The target was 8-oxo-dGTP diphosphatase.

Target sequence: MDNKKHIVAITALIKNLNGDKFLILKRSENEIAYPSKWSFPGGKLEKGENILQTLKREIKEEVGLDIEDYKEYLKDYTFIRPDGHNVIGFAFLVKAKNENVLLGEDFQDFKWVKPDELKVYDYILGMEEEVKLAFQ

Starting binder sequence: MKERALALIAKMFKEATTPEGQRYAASVLDMFEDIEETAPPEELEELYQELYDLAMEYYLEYIAQ

Backbone model:
């Protein structure tokens, strides 16, 4: 029964102050995964953190923003790695306290976009479903 | 082997056309990162080889099709 534990991955759709736009980040050209593609910020749950703590830490590290004490579940998924470890991923809607982005080292650009603008960006497949859920 | 494993991982991400295929690629990258964080230096080459072999099976079964 070595498959009961899950690695927890968290991604964030960050709405701006007005709530009509969300933040997308262009990955560095030096990334192995999806170089130069547009993505959401995120990361893994660390020992001792709850979900909101993870969101606050990752968002502060990656884009320099503070977020409200609010999160809304959008979707989850699960899979099993080739080595047998379980992974569960979560996507959350969060609300920015300010819009002044300070990009971390792993990103080369950012944009605040409306839902119907996503299609003009070379974004990571699957983001469109999360946007649909966040702006239904 | 490190370089070959990374090249295969990049190929998996580039060629995956479904969210499921992308998750397989992400899972292999996740394993690579675990090796980087935890493996003793003397075990790295063997672990990269093992990773490459597992990743190739996933690529051929779930992505290259």
């Amino acid at each position: 029964m070595d498959n009961k534990k899950h690695i927890v991955a968290i991604t964030a759709l960050i709405k701006n102050l007005n709530g009509d736009k969300f933040l997308i980040l262009k990955r560095s050209e030096n990334e192995i995964a999806y170089p130069s593609k547009w993505s959401f910020p995120g990361g893994k749950l660390e020992k001792g953190e709850n979900i909101l703590q993870t969101l606050k830490r990752e968002i502060k590290e990656e884009v320099g923003l503070d977020i409200e004490d609010y999160k809304e579940y959008l979707k989850d998924y699960t899979f099993i790695r080739p080595d047998g470890h379980n992974v569960i991923g979560f996507a959350f809607l969060v609300k920015a306290k300010n819009e002044n982005v300070l990009l971390g080292e792993d990103f080369q650009d950012f944009k605040w976009v409306k839902p119907d603008e996503l299609k003009v960006y070379d974004y990571i497949l699957g983001m469109e479903e999360e946007v649909k859920l966040a702006f239904q | 082997m490190k370089e070959r494993a990374l090249a295969l991982i990049a190929k998996m991400f580039k060629e995956a056309t479904t969210p499921e295929g992308q998750r397989y690629a992400a899972s292999v990258l996740d394993m690579f990162e675990d090796i980087e964080e935890t493996a003793p230096p003397e075990e790295l080459e063997e672990l990269y080889q093992e990773l490459y072999d597992l990743a190739m099976e996933y690529y051929l079964e779930y992505i290259a099709q």

Nothing here was measured: all structures and outcomes are computed predictions.

## Trial 1: M31Y

The complex formed by the target and the binder bearing M31Y, in its second helix, was predicted to be about as tight as with the starting design. The substitution traded a flexible methionine for an aromatic ring. Neither version could be placed reliably on the target, so there were no contacts to compare, and the starting sequence remained the working design.

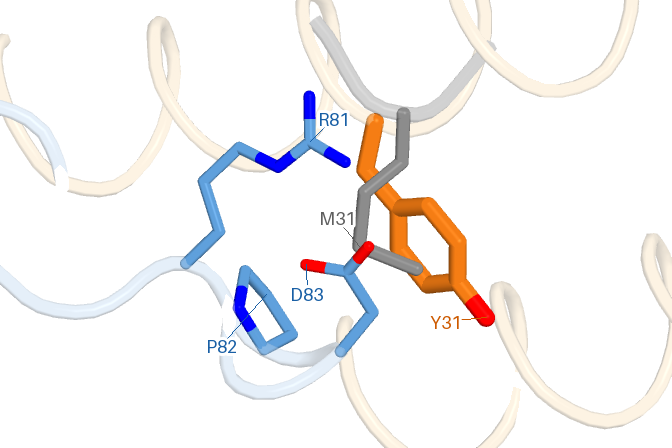
M31Y with target Arg81, Pro82 and Asp83, showing the old side chain in gray, the new one in orange and the target's residues in blue. Throughout, dashed lines are the polar contacts of just the one model drawn; the text follows the consensus of the predictions, so the two can differ.

## Trial 2: S27E

Put simply, S27E was expected to leave the binder sticking to the target much as before. A small polar side chain in helix 2 became a longer, negatively charged one, but the binder's position stayed uncertain. Ser27 was kept.

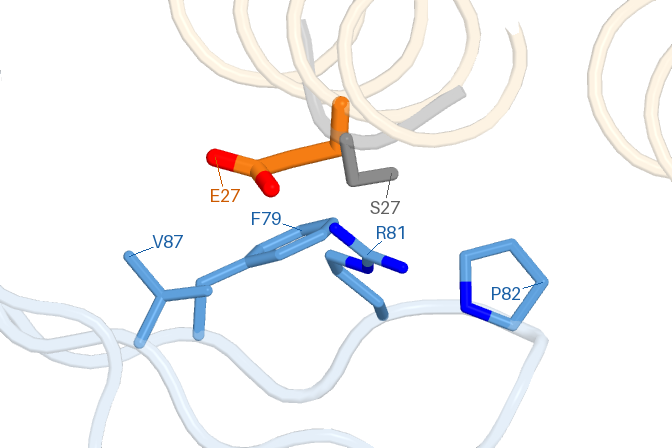
S27E with target Phe79, Arg81, Pro82 and Val87.

## Trial 3: D30E

The model suggested that D30E had little effect on recognition of the target. Glutamate preserved the negative charge at this helix 2 position and extended its reach by one carbon. There was still no dependable arrangement of the two proteins, and the working design kept Asp30.

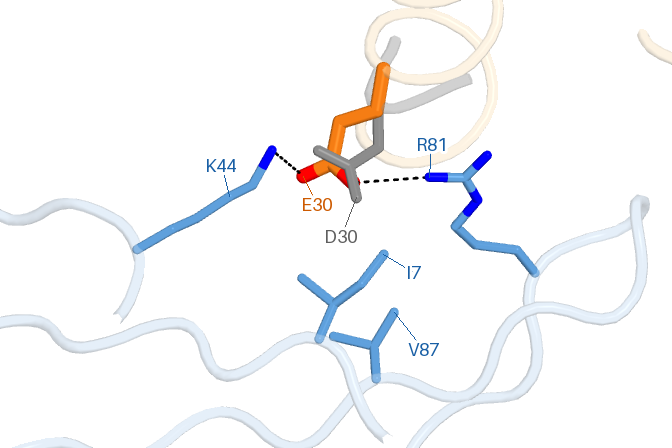
D30E with target Ile7, Lys44, Arg81 and Val87.

## Trial 4: P19L

The P19L variant's predicted affinity for the target increased greatly. With Pro19 the binder had lacked a well-defined position; now it had one, with Leu19, early in helix 2, resting against Leu125 in a target loop.

Two leucines can bury nonpolar surface against each other, and this pairing probably helped anchor the helix. Removing proline also freed the backbone from its ring, an effect that this trial could not separate from the new contact. P19L was carried forward into the working design.

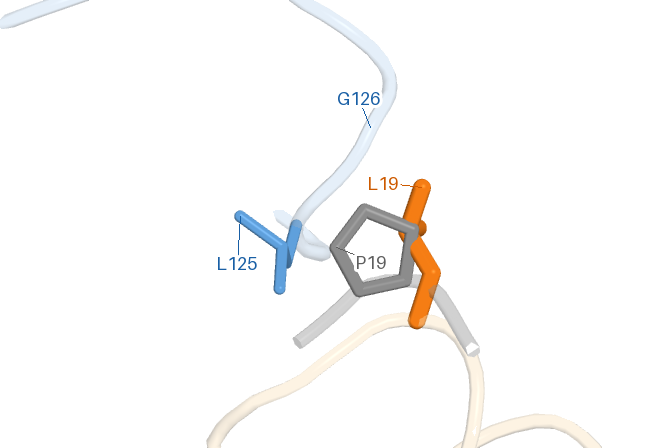
P19L with target Leu125 and Gly126.

## Trial 5: R23P

When R23P was modeled, the complex was severely destabilized. The binder's Arg23, in helix 2, had lain against Tyr77 and Phe79 on a target strand, whereas the proline variant could not be placed with confidence.

Proline lacks arginine's reach and cannot donate the backbone hydrogen bond needed within a helix. It may therefore have both removed a contact and distorted helix 2. Arg23 stayed.

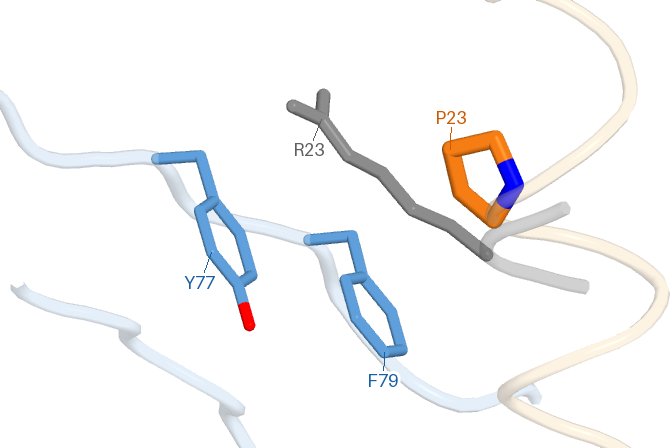
R23P with target Tyr77 and Phe79.

## Trial 6: D34P

In terms of predicted binding, D34P was a step backward from the working design. The binder's Asp34, late in helix 2, had formed a salt bridge with target Arg81, despite lying near the similarly charged target Asp83. Proline made no lasting contact, and the binder's Ile9 also lost touch with target Ile32.

Losing the salt bridge was a likely cost, and the change at distant Ile9 suggested that the binder had shifted as well. The substitution was dropped.

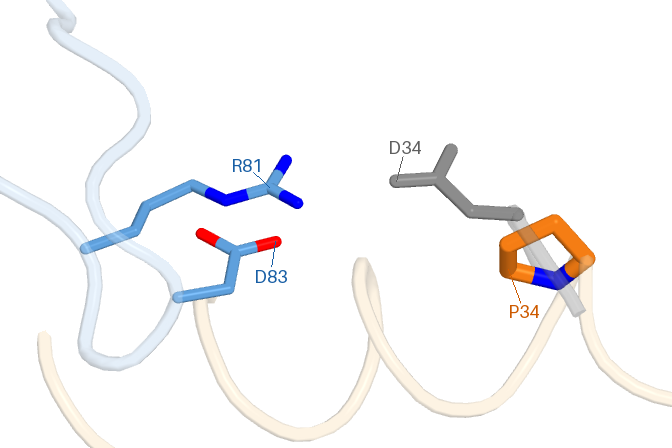
D34P with target Arg81 and Asp83.

## Trial 7: Y24L

The complex with the binder bearing Y24L was predicted to be tighter than with the working design. Tyr24, in helix 2, had touched only target Pro82, while leucine met both Pro82 and Phe79. The binder's Ser27 also settled against target Phe79.

The smaller, branched side chain probably let the helix fit more closely over this nonpolar patch. The gain came despite two apparent electrostatic costs: binder Asp30 lost its salbridge partner, target Arg81, and binder Arg23 came near the positive charge of target Lys75. The working design became P19L/Y24L.

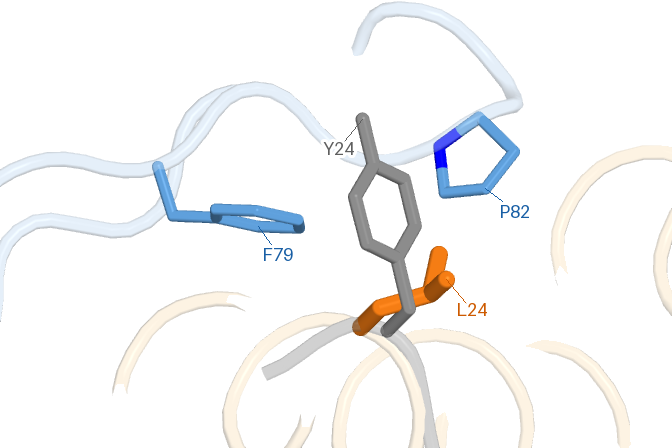
Y24L with target Phe79 and Pro82.

## Trial 8: R23L

Put simply, R23L was expected to make the binder stick less tightly. Leucine kept the contacts with target Tyr77 and Phe79 and removed the positive charge near target Lys75, so the contacts alone did not explain the decline. Perhaps arginine's long chain and flat, charged tip suited the aromatic rings better than a short, branched hydrocarbon did. Arg23 was retained.

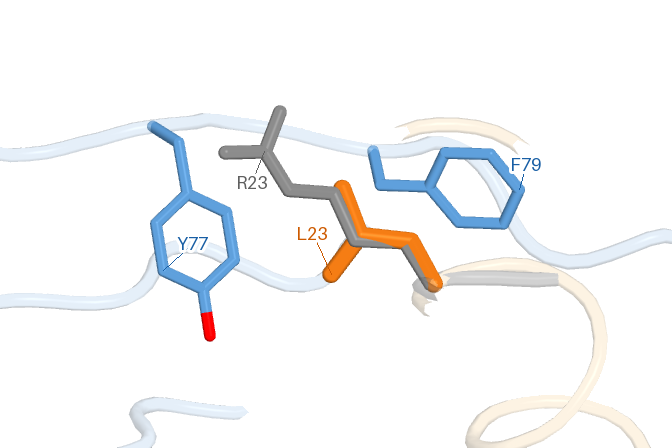
R23L with target Tyr77 and Phe79.

## Trial 9: L19H

The model suggested that L19H strongly hindered recognition of the target. Like leucine, histidine touched target Leu125, and it added a hydrogen bond to target Glu129. Elsewhere, however, binder Gln22 lost its hydrogen bond to the backbone of target Leu125, and binder Ser27 left target Phe79. Binder Arg23 also moved away from target Lys75.

The polar ring may have reseated the helix, gaining a hydrogen bond at the expense of the wider fit. Leucine, favored here over both proline and histidine, stayed in the working design.

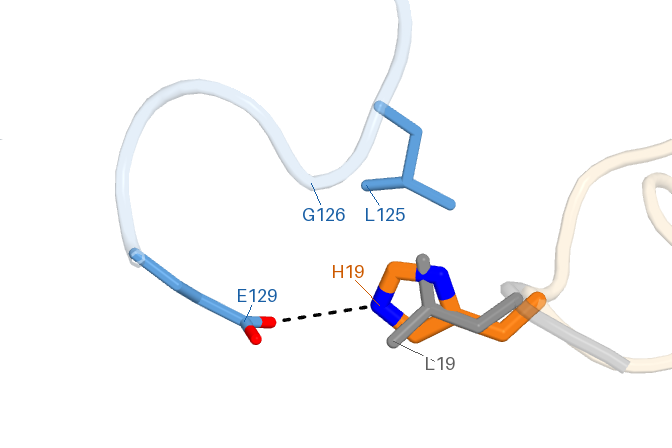
L19H with target Leu125, Gly126 and Glu129.

## Trial 10: Q22V

The Q22V variant's computed affinity fell sharply. The binder's Gln22, in helix 2, had nestled against target Tyr34 and Leu125 and hydrogen-bonded to the latter's backbone. With valine, no reliable placement emerged.

Valine is shorter, has no side-chain amide and is less at home in a helix. Any of these could have mattered, although the result was consistent with glutamine tethering the binder to the target loop. Gln22 was kept.

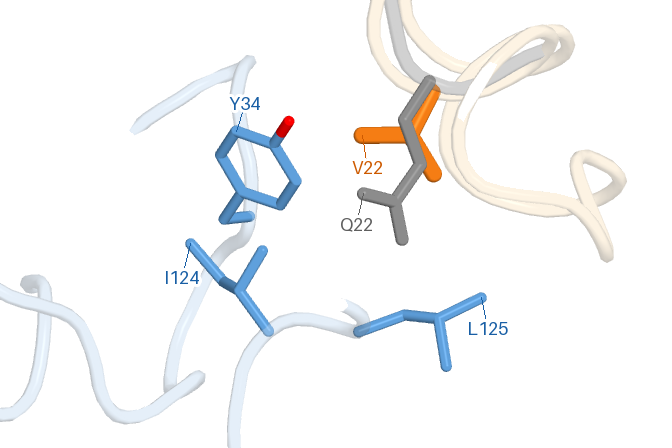
Q22V with target Tyr34, Ile124 and Leu125.

## Trial 11: D34N

When D34N was modeled, the complex was greatly destabilized. The salt bridge from binder Asp34 to target Arg81 disappeared, and asparagine found no consistent partner. Binder Asp30 paired with Arg81 instead, while binder Ser27 parted from target Phe79 and binder Arg23 from the vicinity of target Lys75.

Asparagine is nearly aspartate's shape but is neutral, so this trial pointed to the charge more directly than D34P had. A salt bridge from another position apparently could not compensate. The working design kept Asp34.

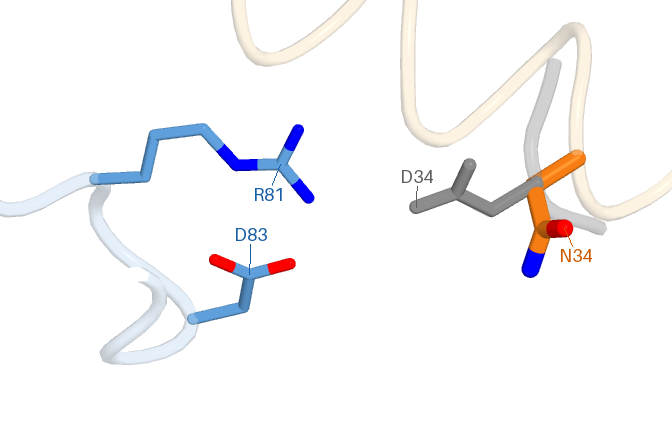
D34N with target Arg81 and Asp83.

## Trial 12: M31D

For modeled binding, M31D was a large step backward. The binder's Met31 had leaned on Pro82 and Asp83 in a target loop, but with aspartate the binder's location became uncertain. The substitution probably sacrificed nonpolar contact with Pro82 while bringing a negative charge toward Asp83. It was not carried forward.

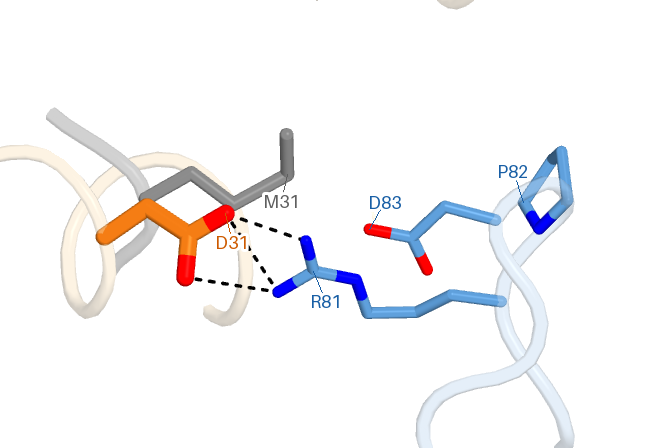
M31D with target Arg81, Pro82 and Asp83.

## Trial 13: R23D

The complex with the binder bearing R23D was predicted to be far looser than with the working design. Arg23 had covered target Tyr77 and Phe79, close to target Lys75, while the aspartate variant had no trustworthy position.

An acid might seem a natural partner for that lysine. Aspartate, however, is short and poorly suited to the electron-rich faces of aromatic rings, and contact with those rings probably mattered more. The working design was unchanged.

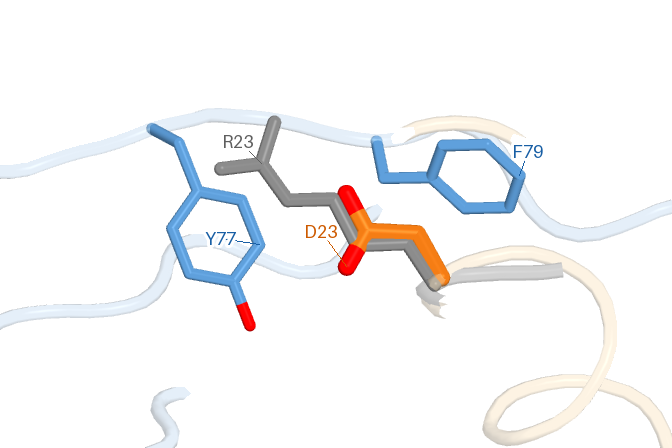
R23D, laid onto the earlier design's pose, with target Tyr77 and Phe79.

## Trial 14: M31H

In plain terms, M31H was predicted to make the binder stick much less tightly. Histidine preserved methionine's contacts with target Pro82 and Asp83 and also reached target Arg81. That arginine gained a salt bridge with binder Asp30 and close contact with binder Asp34, but binder Leu24 lost its hold on target Pro82.

The added contacts thus did not amount to a better interface. A rigid, polar ring may have disturbed the nonpolar fit around Pro82 that flexible methionine allowed. Met31 stayed.

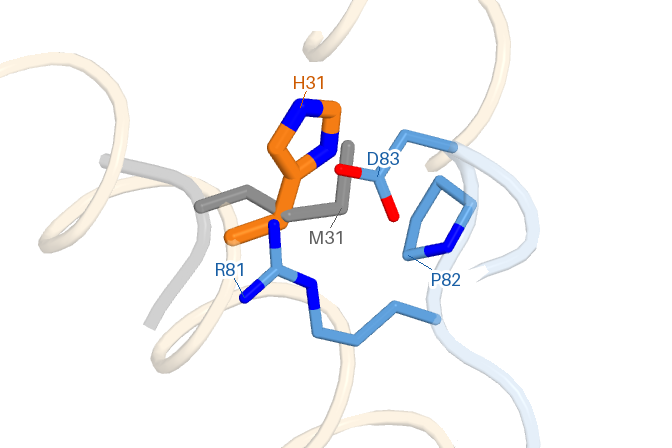
M31H with target Arg81, Pro82 and Asp83.

## Trial 15: R23M

The model suggested that R23M hindered recognition of the target. As leucine had, methionine maintained contact with target Tyr77 and Phe79 and removed the like charge near target Lys75, so again the contacts gave no clear cause.

Since even a long, flexible nonpolar chain fell short, arginine's positive tip may have contributed, perhaps through a cation–π attraction to the rings. That would also fit the larger losses with proline and aspartate, which offer neither the reach nor the positive charge. Arg23 was kept.

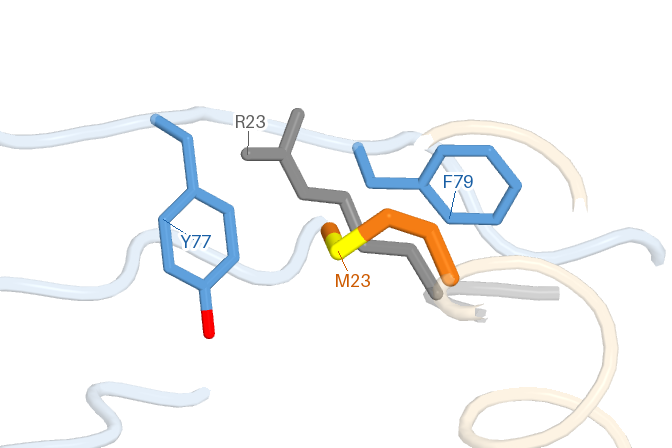
R23M with target Tyr77 and Phe79.

## Trial 16: A26E

The A26E variant's predicted affinity for the target increased. The binder's Ala26, in the middle of helix 2, had made no persistent contact. Glutamate reached Tyr34 in a target loop, lying against it and forming a hydrogen bond, and binder Arg23 was no longer close to target Lys75.

A carboxylate is a good acceptor for a tyrosine hydroxyl, so the longer side chain probably put an idle position to use. Reduced repulsion at Arg23 may have helped too. The working design became P19L/Y24L/A26E.

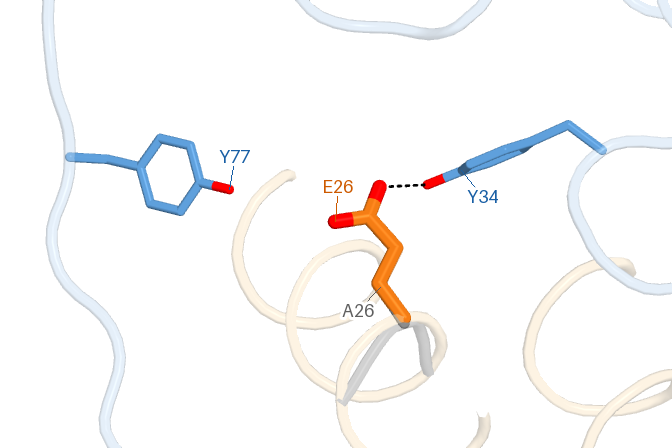
A26E with target Tyr34 and Tyr77.

## Trial 17: L29Y

When L29Y was modeled, the stability of the complex was essentially unaffected. The binder's Leu29, in helix 2, had touched Ile32 in a target loop; tyrosine did the same and extended to target Ala33. Either side chain seemed able to cover Ile32, and the extra reach brought no evident benefit. Leu29 was retained.

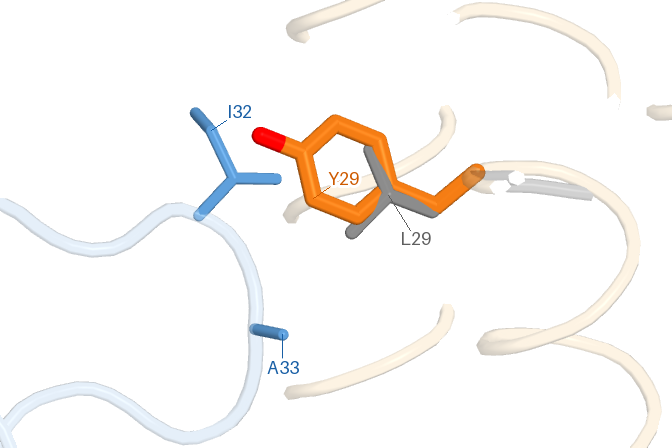
L29Y with target Ile32 and Ala33.

## What the predictions favored

The best design overall was P19L/Y24L/A26E, which was predicted to bind far better than the starting design.

Final sequence: MKERALALIAKMFKEATTLEGQRLAESVLDMFEDIEETAPPEELEELYQELYDLAMEYYLEYIAQ

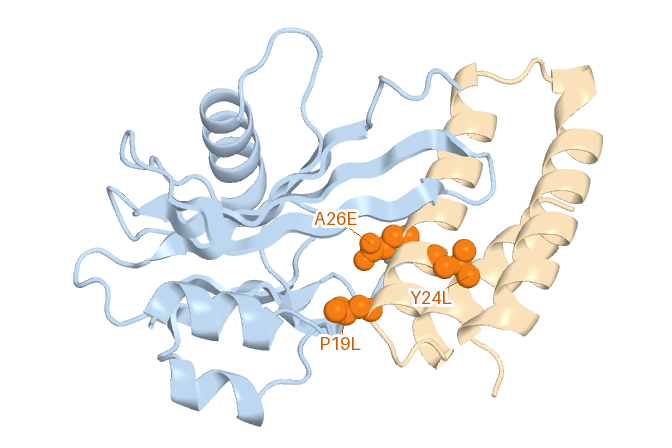
The whole final complex, with the target in pale blue, the binder in pale orange and the side chains changed by P19L/Y24L/A26E as orange spheres.

Helix 2 carried most of the modeled interface. From helix 1, Ile9 met target Ile32, and Phe13 met target Ile32, Ala33 and Tyr34. From helix 3, Leu54 and Tyr58 lay against target Pro82. These supporting positions were not varied.

The predictions favored nonpolar, nonaromatic side chains at three binder positions: leucine at 19 against target Leu125, leucine at 24 against target Phe79 and Pro82, and methionine at 31 against the target's Arg81 to Asp83. Binder position 29 accepted either leucine or tyrosine.

The favored polar residues had specific partners. Binder Gln22 hydrogen-bonded to the backbone of target Leu125, binder Glu26 to target Tyr34, and binder Asp34 supplied a negative charge for target Arg81. At binder position 23, arginine suited target Tyr77 and Phe79 better than any replacement tried. Binder Ser27 ended up against target Phe79 and Arg81, and binder Asp30 paired with target Lys44. The neutral results for S27E and D30E, like that for M31Y, came before the binder had a defined position and said little about tolerance in this interface.

The predictions argued against proline at binder positions 19, 23 and 34, histidine at 19 or 31, aspartate at 23 or 31, valine at 22, and removal of the charge at 23 or 34. Overall, they favored a binder that fitted closely over the target's nonpolar patches while keeping its hydrogen bonds and the salt bridge from Asp34 intact.